User: A loop phenylalanine, met by side chains from two binder helices, marks this site on phosphopantetheine adenylyltransferase from Mollicutes.

The target is: MKIAIYPGSFDPFHQGHLNVVRKASLLFDRLYIVVSRNINKTTSFKLDSRVRLITEVTKDIKNVEVIRNDDKLTTDIAKLVDAKYIIRGLRNKNDFDYELAYYDGFKSLDPNIEVIYFISSSQTRALSSSTIKEIEFFKKD

The starting 65-residue minibinder is: SILDRMADVYEKYKNSSKIIIRLKLYNFVVENEDEFKEKMTEDEIVEFFKPVLEAVIKKYDKENQ

Backbone model:
């Protein structure tokens, strides 16, 4: 049974997060959206409220469940739900070195954990001219 | 009213999937948090959200069979 977690503050949960959830839900038997406190900023809704609202948004995705994380390590949550996979989003190149450090940290805490990255859509990332020309060339019959 | 403005969000996205409709209504609530909190506690907003979504979805499903 392939179980994954998708951790974040989700304050708020938005389209980019939903896109990751939908992609991950197709690859795993169970996906837990792990909603954590954001200790670095004031949240607008309490943790319990965020869990309840996100649950209502995602309730029709049958293999997805939303759980709260008050103060545990991400790897400890993974152990609690028997998950071997952590799902992360990558927004831009500036996040990549940061995400590599997180990957190393996760592996040092649990060498059997795997981290799966989905490249999220970015409203601010521009397609290169060569990428645009390649897309237009292949969209022709 | 704010409920009328929620209905406008539903109308804008009504041809989308149910998950997208729920997400957009959720985002509307969060984006207008201060206006909701003038009249409702946070717990009341959460309890309000579920039955409103269900009523909107039931109306949509009935109209489209």
């Amino acid at each position: 049974m392939k179980i994954a977690i998708y951790p974040g503050s989700f304050d708020p949960f938005h389209q980019g997060h939903l896109n990751v959830v939908r992609k991950a839900s197709l690859l795993f038997d169970r996906l837990y959206i792990v909603v954590s406190r954001n200790i670095n900023k004031t949240t607008s809704f309490k943790l319990d409220s965020r869990v309840r609202l996100i649950t209502e948004v995602t309730k029709d995705i049958k293999n997805v469940e939303v759980i709260r994380n008050d103060d545990k390590l991400t790897t400890d949550i993974a152990k609690l739900v028997d998950a071997k996979y952590i799902i992360r989003g990558l927004r831009n190149k500036n996040d990549f070195d940061y995400e590599l450090a997180y990957y190393d940290g996760f592996k040092s805490l649990d060498p059997n954990i795997e981290v799966i990255y989905f490249i999220s859509s970015s409203q601010t990332r521009a397609l290169s001219s060569s990428t645009i020309k390649e897309i237009e060339f292949f969209k022709k019959d | 009213s704010i409920l009328d403005r929620m209905a406008d969000v539903y109308e804008k996205y009504k041809n989308s999937s149910k998950i997208i409709i729920r997400l957009k209504l959720y985002n509307f609530v969060v984006e207008n948090e201060d206006e909701f909190k003038e009249k409702m506690t946070e717990d009341e907003i959460v309890e309000f959200f579920k039955p409103v979504l269900e009523a909107v979805i039931k109306k949509y499903d009935k109209e489209n069979q």

How do they fit together?

Expert: Every structure and binding effect here is computed, with nothing measured. That phenylalanine is target Phe45. Binder helices 2 and 3 cover it and a hydrophobic patch around target Pro12, Phe13, Leu53 and Val57, bordered by charged residues. Each variant mutates the binder and is compared with the baseline, the best design so far.

User: What do R22D and E33D do together?

Expert: The variant ranks worse. In helix 2, binder Arg22 touches target Val57 and forms a salt bridge with target Asp60, while binder Glu33 rests on target Phe45. Aspartate at 22 could repel Asp60, but the variant has no reliable pose, and neither mutation is isolated.

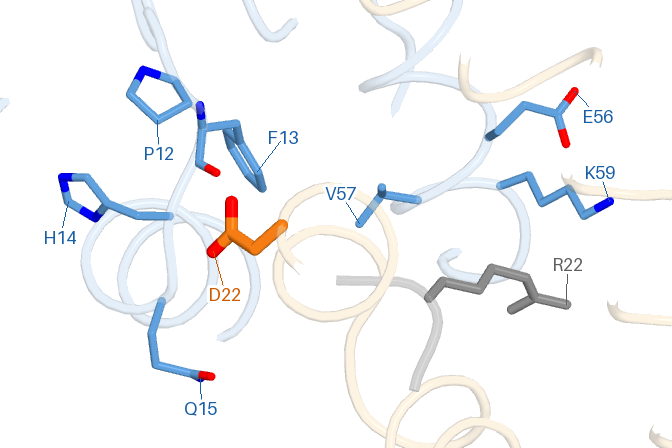
R22D overlaid on the earlier pose, with the old side chain gray, the new one orange and target residues, including Val57 and Lys59, blue. The close-ups each come from a single predicted structure, whose polar contacts are dashed; the text goes by what most predictions agree on, which may be fewer bonds.

User: What about E42V?

Expert: It is predicted to diminish binding. Binder Glu42, in helix 3, lies against target Phe45 and hydrogen-bonds to the target's Ser49 and Lys46 backbone. Valine's side chain cannot make those bonds, which may be why no convincing pose emerges.

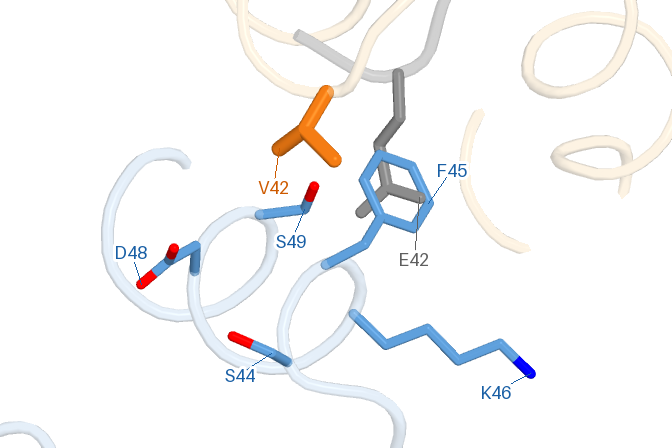
E42V beside target Phe45, Lys46 and Ser49.

User: And Y26W?

Expert: It underperforms in silico. Binder Tyr26, in helix 2, sits among target Pro12, Phe13, Leu53 and Val57 and hydrogen-bonds to the Phe13 backbone. Tryptophan's placement is uncertain, but it lacks the hydroxyl and may be too bulky.

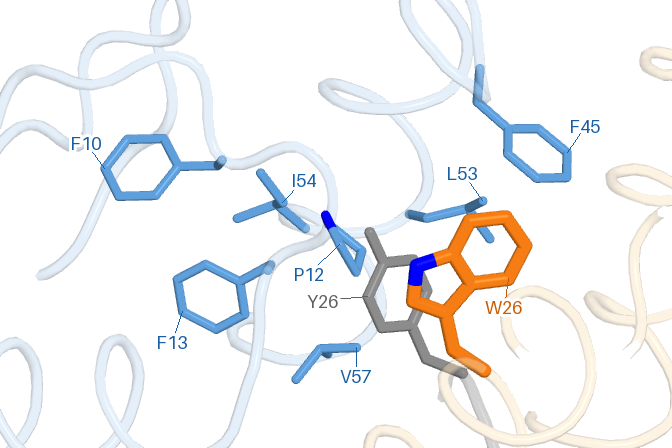
Y26W among target Pro12, Phe13, Leu53 and Val57.

User: How does V29A with K50R fare?

Expert: This variant is less likely to bind, by the model. Binder Val29 in helix 2 only grazes target Phe45, and binder Lys50 in helix 3 leans on target Glu56. Arginine keeps the charge and alanine trims a marginal contact, so with no dependable pose the loss is unexplained.

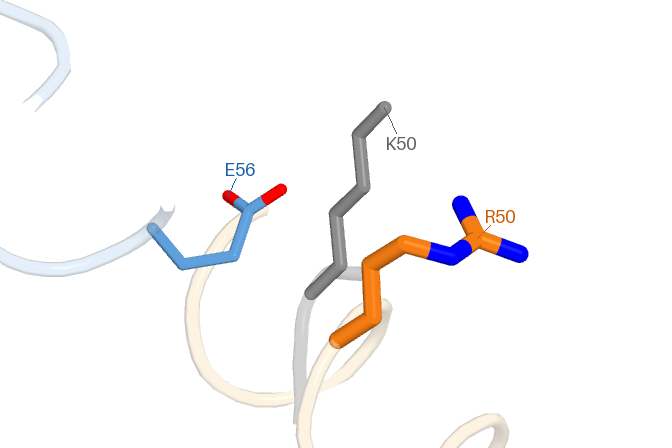
K50R overlaid on the earlier pose, near target Glu56.

User: What happens with L23E?

Expert: A weaker binder is expected. From helix 2, binder Leu23 nestles against target Phe13, His14, Gln15, Leu18 and Val57. The new pose is unresolved, but burying a carboxylate in this largely nonpolar spot is probably costly.

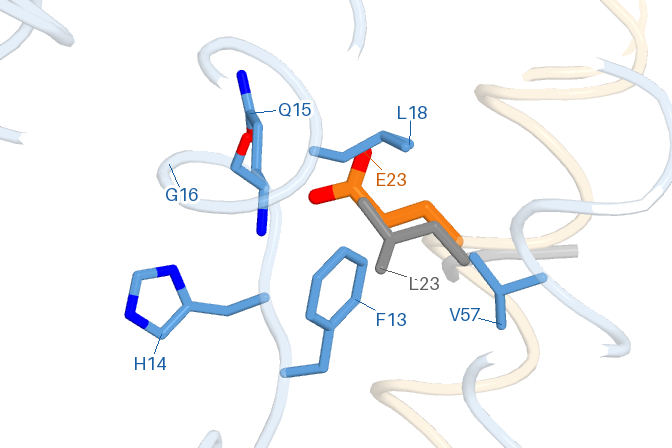
L23E with target Phe13, His14, Gln15, Leu18 and Val57.

User: What does R22H do?

Expert: It ranks worse. Histidine is shorter than arginine and mostly neutral, so it probably gives up the salt bridge to target Asp60, though the model cannot place the variant with confidence.

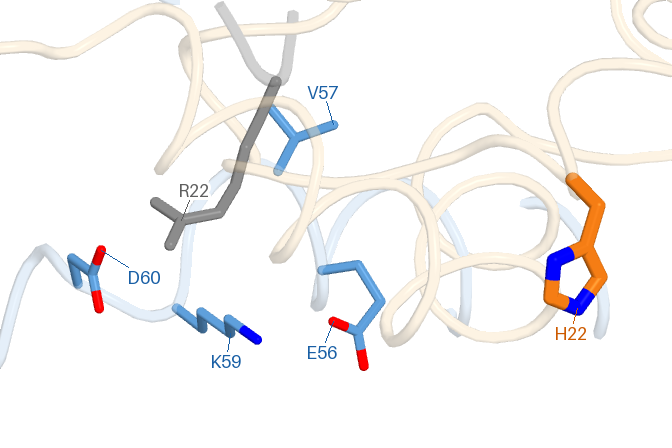
R22H overlaid on the earlier pose, near target Val57 and Asp60.

User: And Y26F with V46A?

Expert: The pair underperforms in silico. Phenylalanine lacks the hydroxyl that likely links binder Tyr26 to the target's Phe13 backbone. Alanine shrinks binder Val46, which touches target Ser49, Arg52 and Leu53 from helix 3. Either loss could matter, and the new contacts are uncertain.

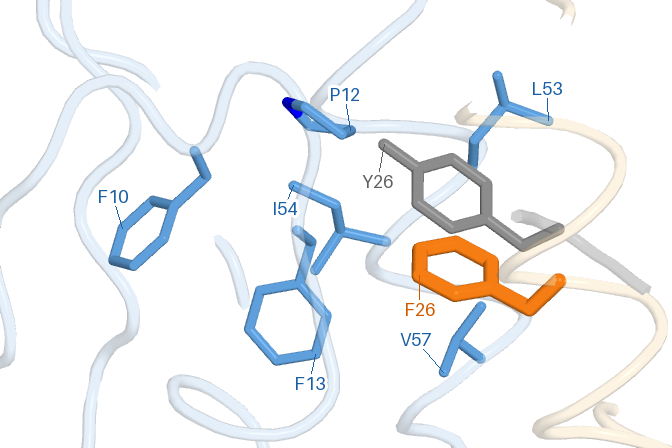
Y26F overlaid on the earlier pose, among target Pro12, Phe13 and Leu53.

User: How about R22K with V30G?

Expert: Binding is predicted to diminish. Lysine stays positive but may reach target Asp60 less well. Glycine removes binder Val30's side chain from target Pro12 and Phe45 and may loosen helix 2. No trustworthy pose helps separate these effects.

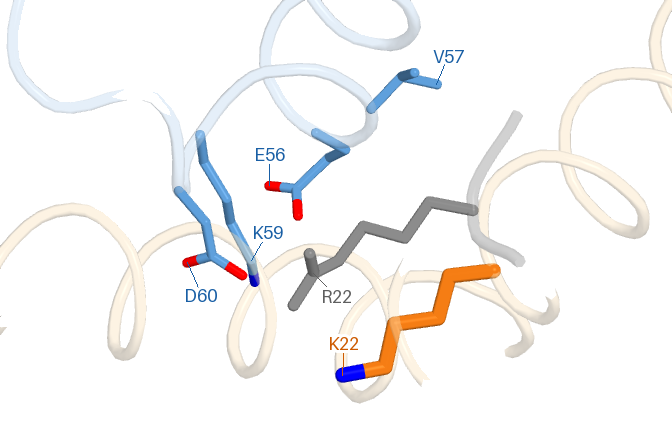
R22K overlaid on the earlier pose, near target Val57 and Asp60.

User: What do N15G and I19E do together?

Expert: The variant ranks far better and replaces the starting design as the baseline. Binder Ile19, in helix 2, touches target Leu18 and Ile61. Glutamate keeps the Ile61 contact and trades Leu18 for a salt bridge with the target's own Arg22. Binder position 15, in a loop, has no lasting target contact before or after.

Elsewhere, binder Arg22 gains a hydrogen bond to the backbone of target Glu56, binder Leu53 meets that same residue, and binder Asp43 nears the like-charged target Asp48. The new salt bridge is a plausible cause, but glycine could also ease the loop's turn, so neither mutation gets sole credit.

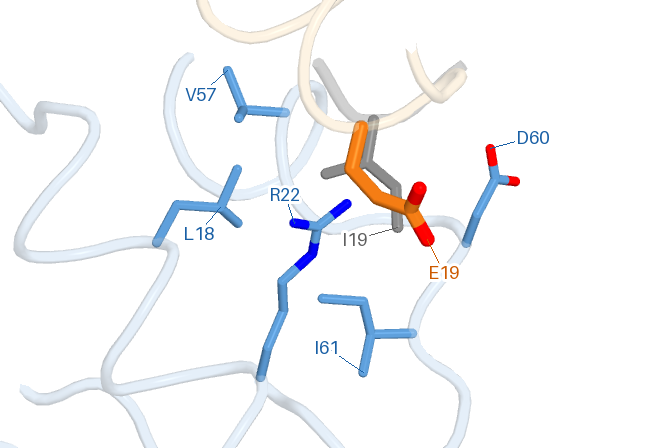
I19E beside target Leu18, Arg22 and Ile61.

User: What about V56I?

Expert: It is expected to be a much stronger binder, and the mutation is carried forward. Neither side chain at this helix 3 position steadily touches the target. Binder Lys37 now reaches target Phe45, and binder Arg22 is no longer close to the like-charged target Lys59. The extra methyl group may adjust how the helices sit, but direct contacts do not explain the gain.

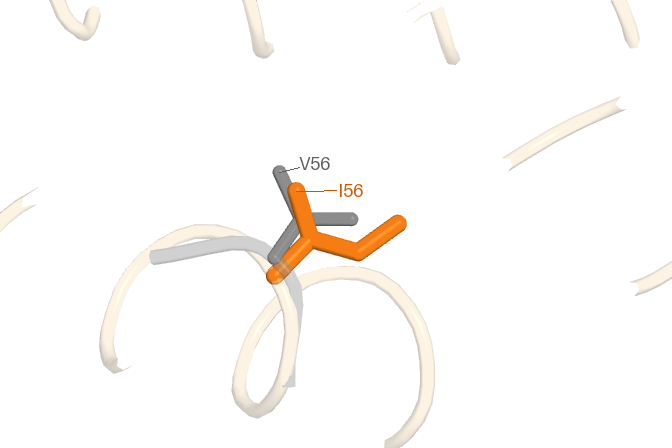
V56I, with no target residue near enough to draw.

User: And K50H?

Expert: It underperforms in silico. Histidine keeps lysine's contact with target Glu56 and adds a hydrogen bond to it, while binder Lys37 gains one to the target's Ser44 backbone. Losing a positive charge beside Glu56 perhaps outweighs both.

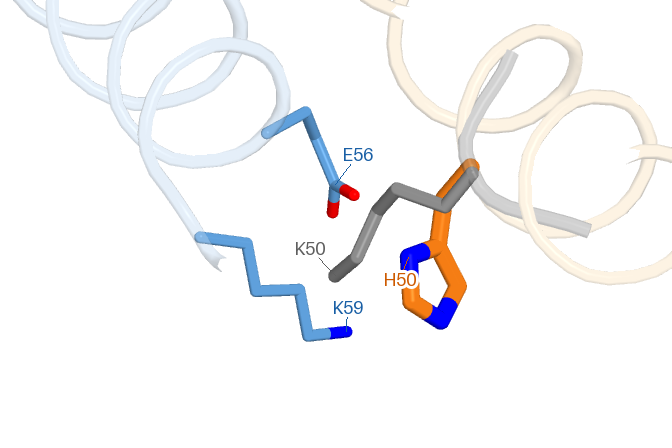
K50H near target Glu56 and Lys59.

User: How does E47K with K50Y fare?

Expert: By the model, it is far less likely to bind. Binder Glu47, in helix 3, forms a salt bridge with target Arg52, which lysine would probably repel. Tyrosine also replaces the charge beside target Glu56 with a bulky ring. Both may contribute, and no clear pose results.

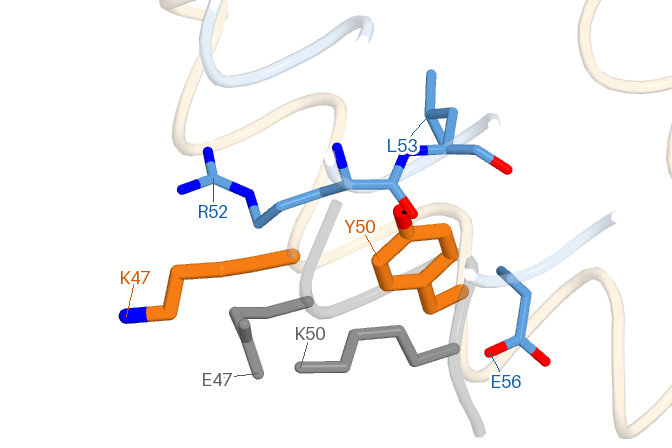
E47K and K50Y with target Arg52, Leu53 and Glu56.

User: What happens with E33V and E42N?

Expert: They rank far worse. In this baseline, binder Glu33 touches target Ser44 and Phe45, and binder Glu42 retains both its hydrogen bonds. Valine suits helices less well, and asparagine may fall short of the target's Lys46 backbone and Ser49, though the variant's placement is unreliable.

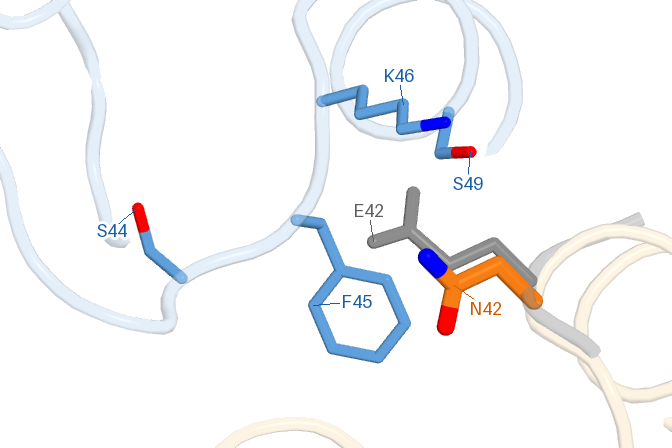
E42N overlaid on the earlier pose, beside target Phe45, Lys46 and Ser49.

User: And I45Y with K50H?

Expert: A much weaker binder is predicted. Binder Ile45, in helix 3, presses on target Phe45, where tyrosine may not fit. K50H already ranks worse alone, so the larger drop suggests an added cost from I45Y, although there is no firm pose to show a clash.

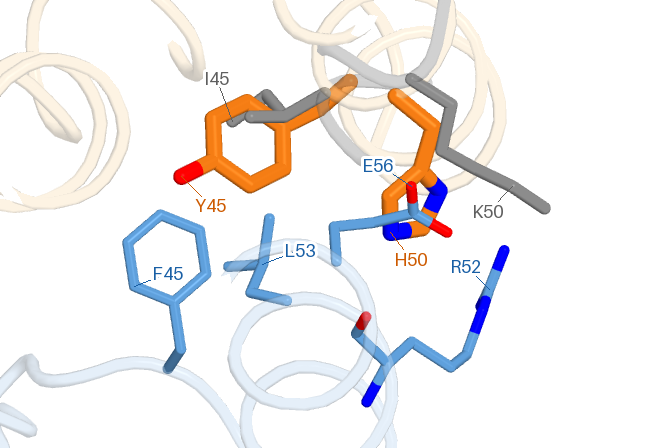
I45Y and K50H overlaid on the earlier pose, with target Phe45 and Glu56.

User: How about N27L with P51S?

Expert: The pair outperforms the baseline in silico, and both mutations are kept. Binder Asn27, in helix 2, hydrogen-bonds to the target's Phe13 backbone in the starting design but by now only brushes that residue. Leucine instead makes a nonpolar contact with target Pro12, while binder Glu33 and Lys37 gain hydrogen bonds to target Ser44. Binder position 51 has no persistent target contact either way, but removing proline may steady helix 3. Either mutation could be responsible.

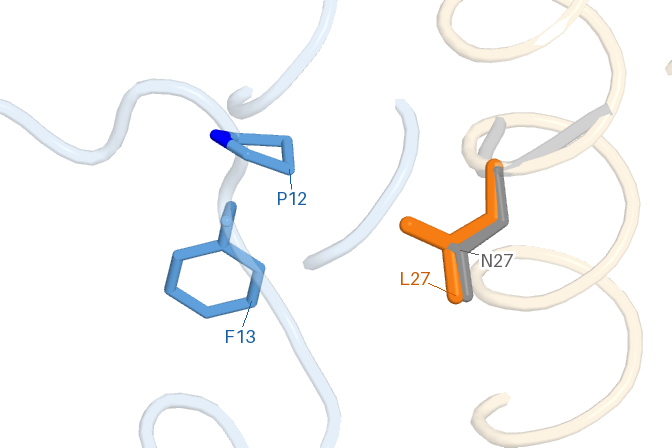
N27L beside target Pro12 and Phe13.

User: What do R22D and E42Q do together?

Expert: They are predicted to diminish binding sharply. Binder Arg22 now engages the target's Glu56 backbone, Val57, Lys59 and Asp60, a role that a short acid is unlikely to fill. Glutamine at binder position 42 keeps the length but loses the charge, possibly weakening its hydrogen bonds. The new contacts cannot be assigned.

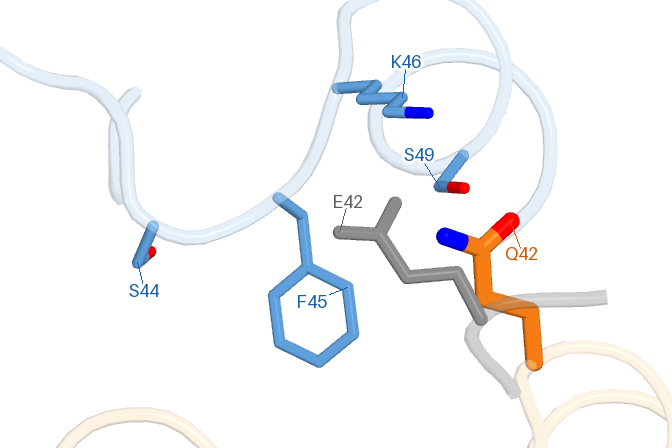
E42Q overlaid on the earlier pose, beside target Phe45, Lys46 and Ser49.

User: What about L27F?

Expert: It ranks worse, so leucine stays. The ring contacts target His14 instead of Pro12, and binder Leu23 loses its contact with target Phe13. The larger side chain seems to disturb its neighbour's fit.

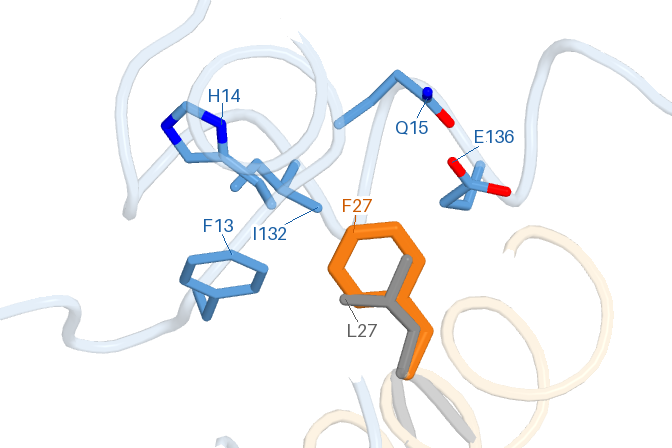
L27F with the old binder overlaid on the new pose, near target Phe13, His14 and Gln15.

User: Which design is best overall?

Expert: The one carrying N15G, I19E, N27L, P51S and V56I, which ranks far better than the start and has a confidently predicted interface.

Its sequence is: SILDRMADVYEKYKGSSKEIIRLKLYLFVVENEDEFKEKMTEDEIVEFFKSVLEAIIKKYDKENQ

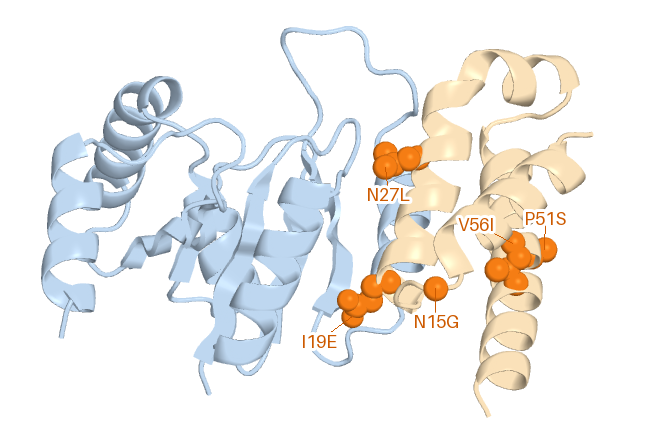
The final complex, with the target pale blue, the binder pale orange and side chains that differ from the start as orange spheres.

User: What does this target want from a binder?

Expert: The predictions favor a closely fitted hydrophobic centre. Binder Leu23, Tyr26 and Leu27 cover the target's Pro12 and Phe13 region, with tyrosine adding a hydrogen bond to the backbone. Binder Val30 and Ile45 meet target Phe45, and binder Val46 and Phe49 meet target Leu53.

Around that centre, they favor long, complementary charged side chains: binder Arg22 for target Asp60, binder Glu47 for target Arg52, binder Lys50 for target Glu56, and binder Glu42 for the target's Ser49 and Lys46 backbone. Binder Glu19 is favored together with Gly15, although its salt bridge is absent from the final model, where binder Ser17 hydrogen-bonds to target Arg22. Positions off the interface also count, as binder Ile56 shows.

The predictions argue against an acid at binder position 23, larger rings at 26 or 27, valine at 42, and histidine at 22 or 50. Charge reversals at 22 and 47 also look unfavorable, though that evidence comes only from paired mutations.